Mutational analysis of a minibinder against a putative Polyangiales acetyltransferase

The target is a putative acetyltransferase from Polyangiales, or possibly one domain of it.

Target sequence: MQLTPVVLEGIRVRLEPLRTDLLDELARAALSAPVELWTYIPYRMGSREDLGRLFEHAMAMHEARSGITFLTRLRATGEVVGGTSMLCVDATHRRLEIGFTWILPRWQRTFVNTEVKLLQLTHAFEVLRAMRVEFKTDANNARSRAALGRLGATEEGMLRRHMFRWDGSVRDSTMFSIVDTDWPLTKPRLESLVGVTP

Starting minibinder sequence: MKKLIEQAIELAEMFPHAIEDYAAELKEILKMGKEGGFESKEEFIKQLKELIKEAIEKFKELKEEFKELKKEFKKELK

Modelled complex:
Amino acid sequence: MQLTPVVLEGIRVRLEPLRTDLLDELARAALSAPVELWTYIPYRMGSREDLGRLFEHAMAMHEARSGITFLTRLRATGEVVGGTSMLCVDATHRRLEIGFTWILPRWQRTFVNTEVKLLQLTHAFEVLRAMRVEFKTDANNARSRAALGRLGATEEGMLRRHMFRWDGSVRDSTMFSIVDTDWPLTKPRLESLVGVTP
Amino acid sequence: MKKLIEQAIELAEMFPHAIEDYAAELKEILKMGKEGGFESKEEFIKQLKELIKEAIEKFKELKEEFKELKKEFKKELK
């Protein structure tokens, strides 16, 4: 299982791997967002310097083939509407994490997140041949937990005192998963939720 | 005119997504409250209030987008 940067193209959204020439566009989108967007994101995201560190981390992951950070675009307009990552690749055990997902408020609770996950999960299970895809979310993040439940992910438990939030408080995390034997049933569910257009 | 119709369809499709997601989030908040999953009662109330506020604002925004689209249709008919 090798994870190389790749464009993932859907019906209405496109996931484009971060590149050096996209930092300004990332910054314009992310810094335009209200500060509350970042409540449950474990990294500080309030300045261009913060985004520069994110960008450097993303480039290092791409080079090491250990993860991909994407910009999420609408196909119709090219507009950046969010970002997401495939992380923590373990080739020996054929598993990875999907996380660091943010969606600009206008596009929250629309088709965007479901199609993004459909694209990432299709790539993980059908191209990378993953056995397991993990999701970790702040235990207080009801929105993320509800979204994962709607995808058909299995809630596996709580990682107590898992990490620090960006403000220094202690975060418990809830672990969810989708595994390879789930995927034949999960894929049609996601396709239905996205809405198959003609 | 075709572009305006496509915009109206996309806007209309956003309503079911929003309704289902807010319902699922409310159900998750209720579940977490019953199971003692919030760090505090204050956090539970905060999340509930924030979700209700976000839902109200989302539907107001969708309504305003429909009003703007209606104006654009009237311009096309002149």

All structures and binding outcomes described here come from computation rather than measurement.

The first variant combines H17N, E25W, E28G and E54Q. In the starting binder, the initial baseline, His17 rests on target Thr110 and Phe111, while Glu25 and Glu54 form salt bridges with target Arg109 and Glu28 with target Arg145. All told, the variant is predicted to bind far more weakly. It cannot be placed reliably on the target, so its contacts are unknown. Removing acidic partners from an arginine-rich surface may contribute, as may a helix-loosening glycine.

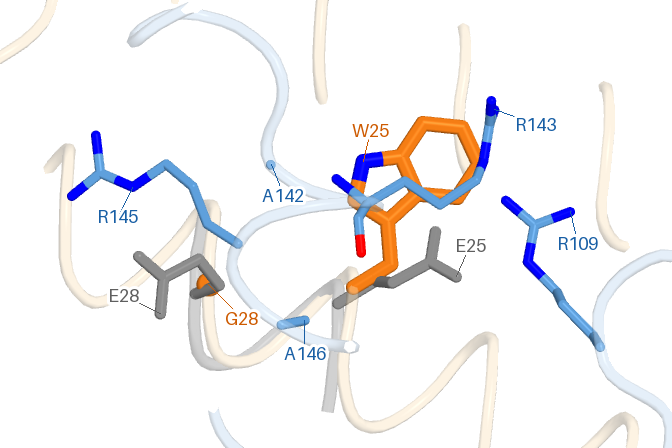
E25W and E28G laid onto the earlier design's pose near target Arg109, Arg143 and Arg145, with old side chains gray, new ones orange and target residues blue. These views use one predicted model apiece and draw its polar contacts as dashes; the text counts only contacts that most of the models share.

A24V enlarges an alanine in the binder's first helix that lies against target Arg150. The mutation appears inconsequential for predicted binding. The valine meets target Ala146 instead, suggesting that one small contact is exchanged for another.

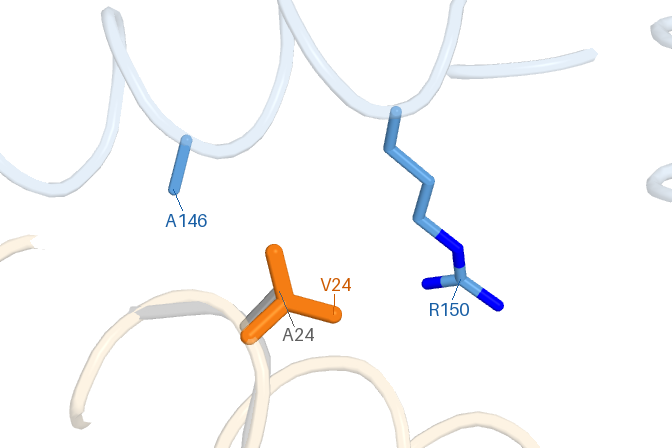
A24V with target Ala146 and Arg150.

Here A18S, E20L, E39H and E43N are examined together. Binder Ala18 grazes target Arg109 and Glu20 pairs with target Arg150, whereas Glu39 and Glu43 have no lasting target contact. Predicted binding is diminished by the set. Ser18 hydrogen bonds to the Arg109 backbone, Leu20 only brushes Arg150, and the other new residues remain out of contact. The binder loses negative charge facing a basic site, which may matter, but no single mutation can be blamed.

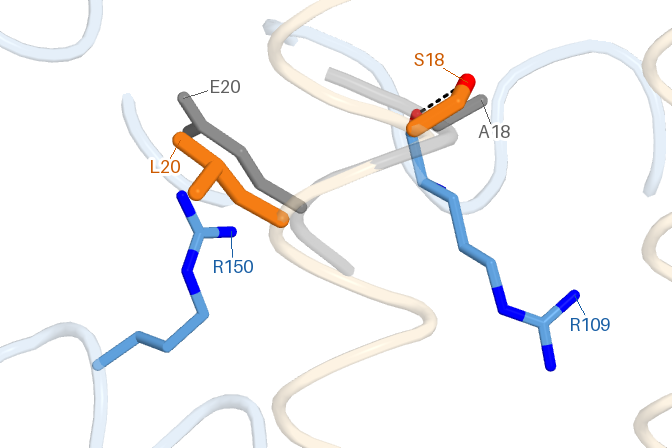
A18S and E20L with target Arg109 and Arg150.

Another variant carries E25L, E43I, L51A and K58W. Besides its salt bridge to target Arg109, binder Glu25 lies against target Arg143 and Ala146. Binder Lys58 hydrogen bonds to the backbone of target Arg106 and Gln108, Leu51 skims Arg109, and Glu43 has no steady partner. The variant shows poorer predicted binding. Leu25 packs against target Ala142 and Arg143 but cannot pair with Arg109, Ala51 loses contact, and Trp58 and Ile43 make only glancing contacts. The new nonpolar surface probably fails to repay the lost salt bridge and hydrogen bonds.

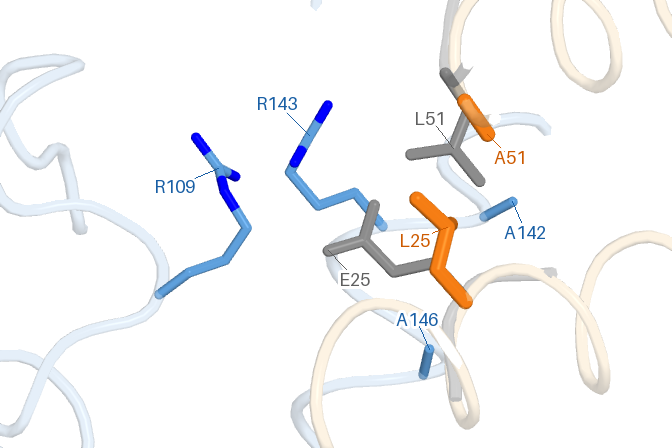
E25L and L51A with target Arg109, Ala142, Arg143 and Ala146.

Y22K replaces a binder tyrosine that both lies against target Arg109 and hydrogen bonds to it. All told, the Y22K variant binds much more weakly in the prediction. No dependable bound arrangement emerges. An aromatic ring is a good neighbour for arginine, whereas lysine likely both removes that support and brings a repelling positive charge.

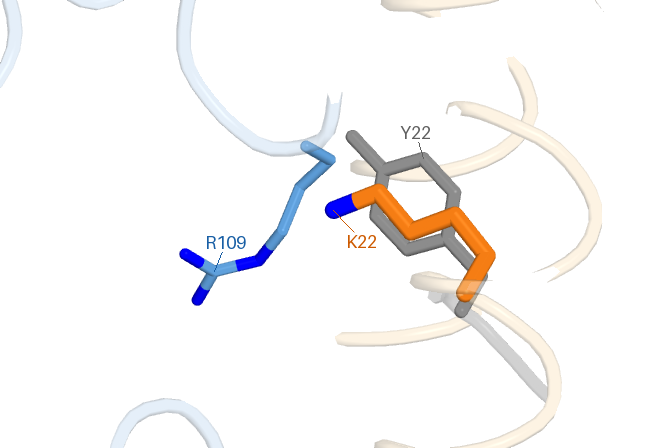
Y22K with target Arg109.

L11I, E43Q, L51M and E65Q come next. Binder Glu65 forms a salt bridge with target Arg106, Leu11 and Leu51 lightly touch target Arg106 and Arg109 respectively, and Glu43 is free of steady contact. The combination appears to make little difference to modelled binding. Gln65 only grazes Arg106, Gln43 brushes target Asn140, and Ile11 and Met51 drop out of contact. The Glu65 salt bridge therefore seems dispensable, at least alongside these mild substitutions.

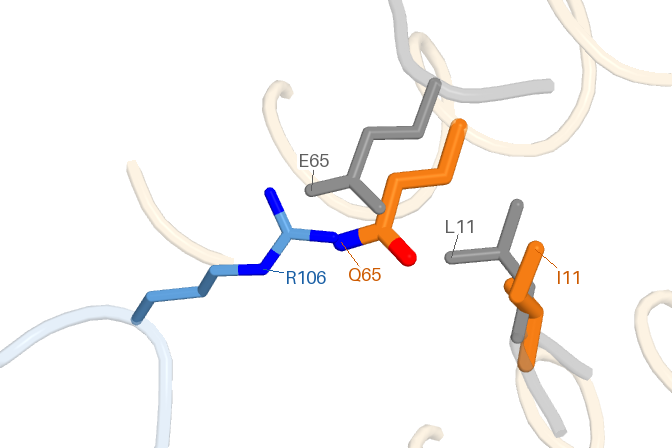
E65Q and L11I with target Arg106.

Here M32Y is examined, at a binder methionine that sits against target Asn140, Ala142 and Arg145. Predicted binding is essentially unaffected by it. The tyrosine reaches target Ala139 and hydrogen bonds to Asn140, plausibly offsetting the packing it gives up. The baseline is still the starting design.

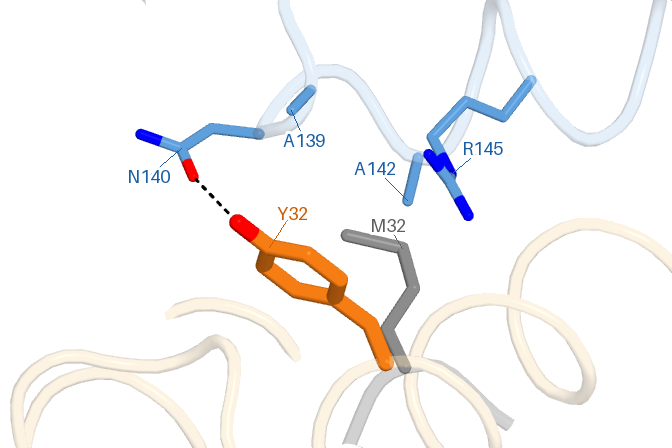
M32Y with target Ala139, Asn140, Ala142 and Arg145.

H17M alters the binder histidine resting on target Thr110 and Phe111. The H17M variant shows better predicted binding and becomes the baseline. Methionine keeps the same partners, so the contacts alone do not explain the gain. A flexible, nonpolar side chain may fit the phenylalanine more closely than a polar ring does, and methionine also favors a helix.

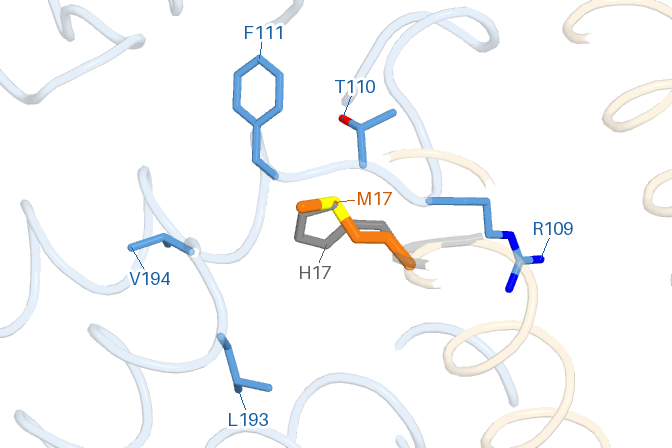
H17M with target Arg109, Thr110, Phe111, Leu193 and Val194.

G37R adds a side chain in the loop between the binder's helices, where glycine only just reaches target Asn140. All told, the G37R variant is expected to bind more strongly, and the mutation joins H17M in the baseline. Arg37 hydrogen bonds to Asn140 and lies against target Asp172, forming a salt bridge with it. Binder Glu35 also gains a salt bridge to target Arg145, although binder Gln47 loses its hydrogen bond to the Asn140 backbone. The benefit probably comes from extending the interface to an acidic residue that glycine cannot reach.

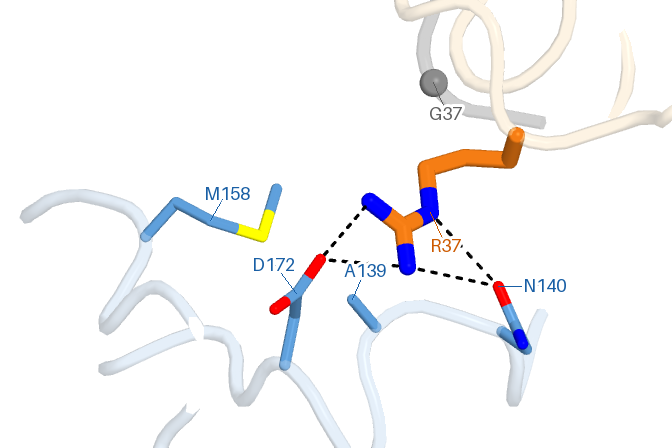
G37R with target Ala139, Asn140, Met158 and Asp172.

The next variant combines L11K, E25Y, R37K and E65Y. In the baseline, binder Glu25, Arg37 and Glu65 form salt bridges with target Arg109, Asp172 and Arg106 respectively, and Leu11 lightly touches Arg106. The set appears highly detrimental to predicted binding and is discarded. Tyr25 packs against Arg109 without a complementary charge, and Lys11 and Tyr65 make no steady contact. Lys37 leaves target Asn140 and Asp172 for target Glu155, which puts it close to the like charge of Arg145. Since an earlier variant tolerates losing the Glu65 salt bridge, positions 25 and 37 are the likelier causes, though neither is isolated.

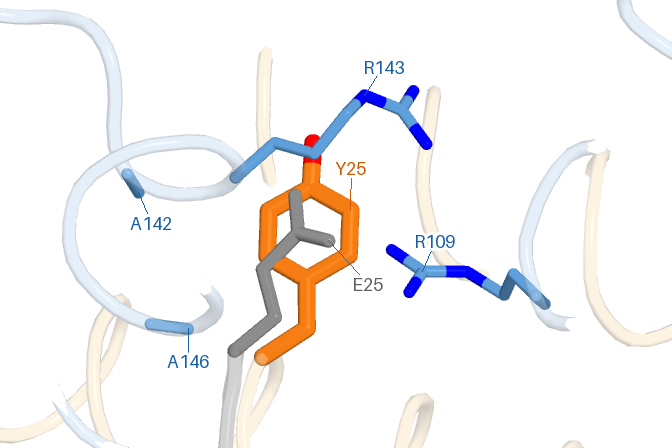
E25Y with target Arg109, Ala142, Arg143 and Ala146.

Here E13L, M14N, P16K and E28M are examined. Binder Glu13 pairs with target Arg12, Met14 lies on target Trp107, Thr110 and Phe111, and Pro16 has no steady contact. Binder Glu28 pairs with target Arg145 but is also near the negatively charged target Glu155. Computed binding is enhanced by these mutations, and all four enter the baseline. Leu13 packs against target Phe111 and Val194, while Asn14 stays on Thr110 and Phe111 and hydrogen bonds to the Phe111 backbone. Met28 covers target Ala142, Arg145 and Ala146 without repelling Glu155. Lys16 has no lasting partner, but removing proline may steady the helix. Each is a plausible contributor, and their shares cannot be separated.

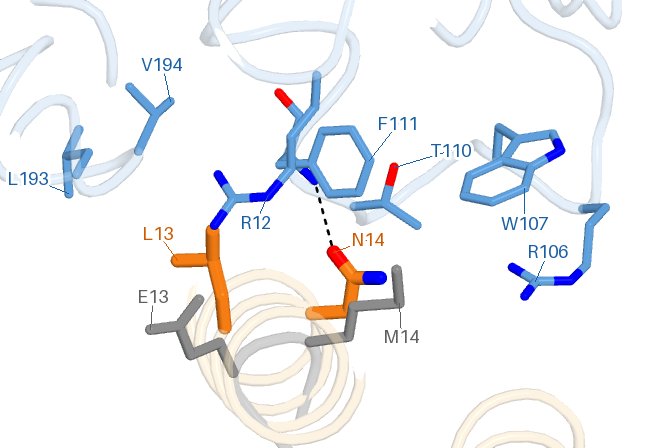
M14N and E13L with target Arg12, Arg106, Trp107, Thr110, Phe111, Leu193 and Val194.

Y22F removes the hydroxyl from binder Tyr22, which in this baseline packs against target Arg109 without a hydrogen bond. The Y22F variant shows unchanged predicted binding. Phenylalanine preserves the packing. Together with Y22K, this suggests that the ring matters more than the hydroxyl.

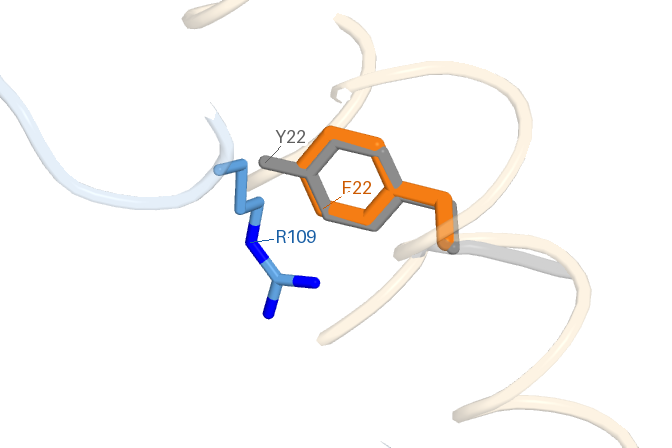
Y22F with target Arg109.

F59L changes a residue in the binder's second helix that has no sustained contact with the target. All told, the F59L variant is predicted to bind no differently. Leucine likewise stays out of contact, and presumably serves the fold adequately.

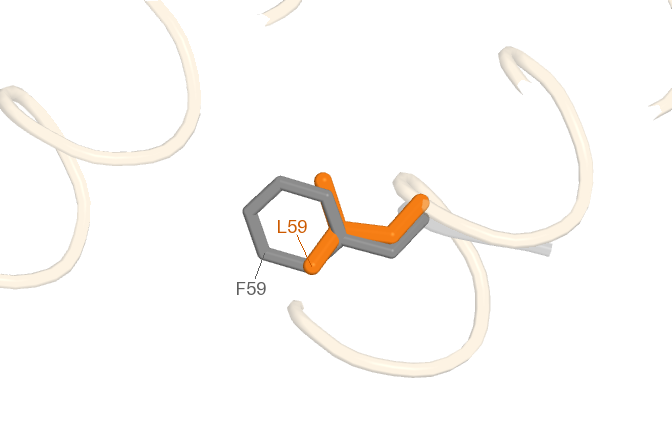
F59L, with no target residue near enough to be drawn.

E20L is now made alone, in a baseline where binder Glu20 only skirts target Arg150 and Leu193. It appears inconsequential for modelled binding. The leucine settles against Arg150, and binder Lys16 gains a hydrogen bond to the Leu193 backbone. Glu20 has no salt bridge to lose here, unlike in the starting design, so the result does not settle the role of E20L in the earlier combination.

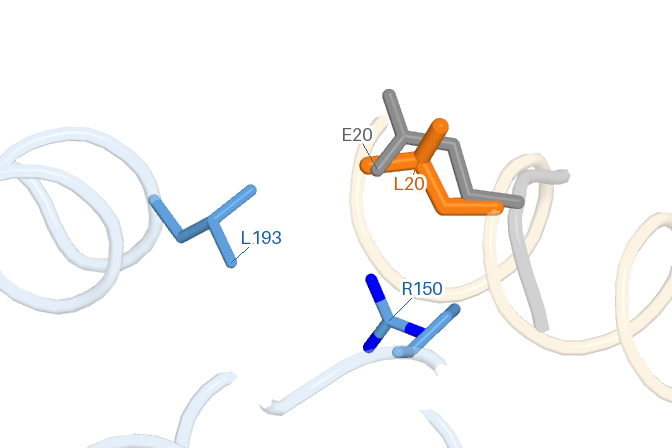
E20L with target Arg150 and Leu193.

Here Q7K, E20L, L51N and K63I are examined together. Binder Gln7 and Lys63 have no steady target contact, Glu20 is marginally in touch with target Arg150 and Leu193, and Leu51 grazes target Arg109. Predicted binding is about the same with them. Leu20 again lies on Arg150, the other new residues stay clear of the target, and binder Glu10 loses a salt bridge to target Arg12. These positions seem peripheral, and the baseline is retained.

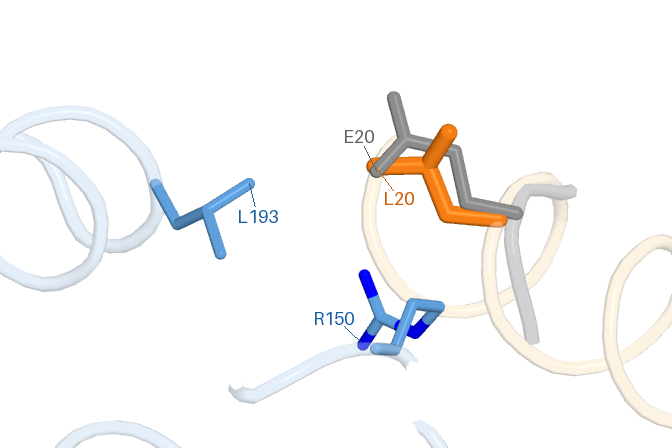
E20L, as part of the combined variant, with target Arg150 and Leu193.

The best design overall therefore carries E13L, M14N, P16K, H17M, E28M and G37R. It is predicted to bind far better than the starting design, with a confidently modelled interface.

Final sequence: MKKLIEQAIELALNFKMAIEDYAAELKMILKMGKEGRFESKEEFIKQLKELIKEAIEKFKELKEEFKELKKEFKKELK

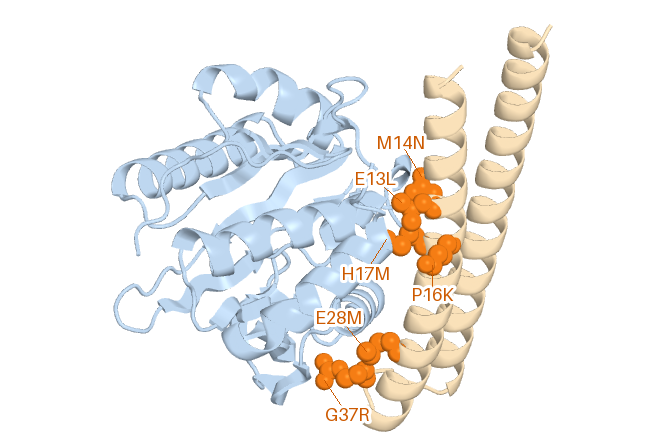
The final complex, with the target pale blue, the binder pale orange and side chains that differ from the start shown as orange spheres.

The predictions favor a binder whose first helix matches a nonpolar patch at one end and basic residues in the middle. Around target Phe111, they favor nonpolar side chains such as Met17 and Leu13, with Asn14 bonding to the backbone, although only Met17 has its benefit isolated. Target Arg109 is best met by an aromatic ring at binder position 22 and acidic residues at 21, 25 and 54, while binder Lys58 holds the neighbouring target backbone. Farther along, methionines at binder positions 28 and 32 cover target Ala142, with tyrosine also tolerated at 32, and arginine at 37 reaches target Asn140 and Asp172.

The clearest change to avoid is lysine in place of the ring at position 22. Replacing Glu25 with an uncharged residue also looks unfavorable, since every such variant is predicted to bind more weakly, though always alongside other mutations. Glycine at 28, tryptophan at 58 and lysine at 37 warrant caution on more limited evidence. Binder positions 20, 24, 51 and 59 tolerate some substitution but offer no predicted gain from those tried.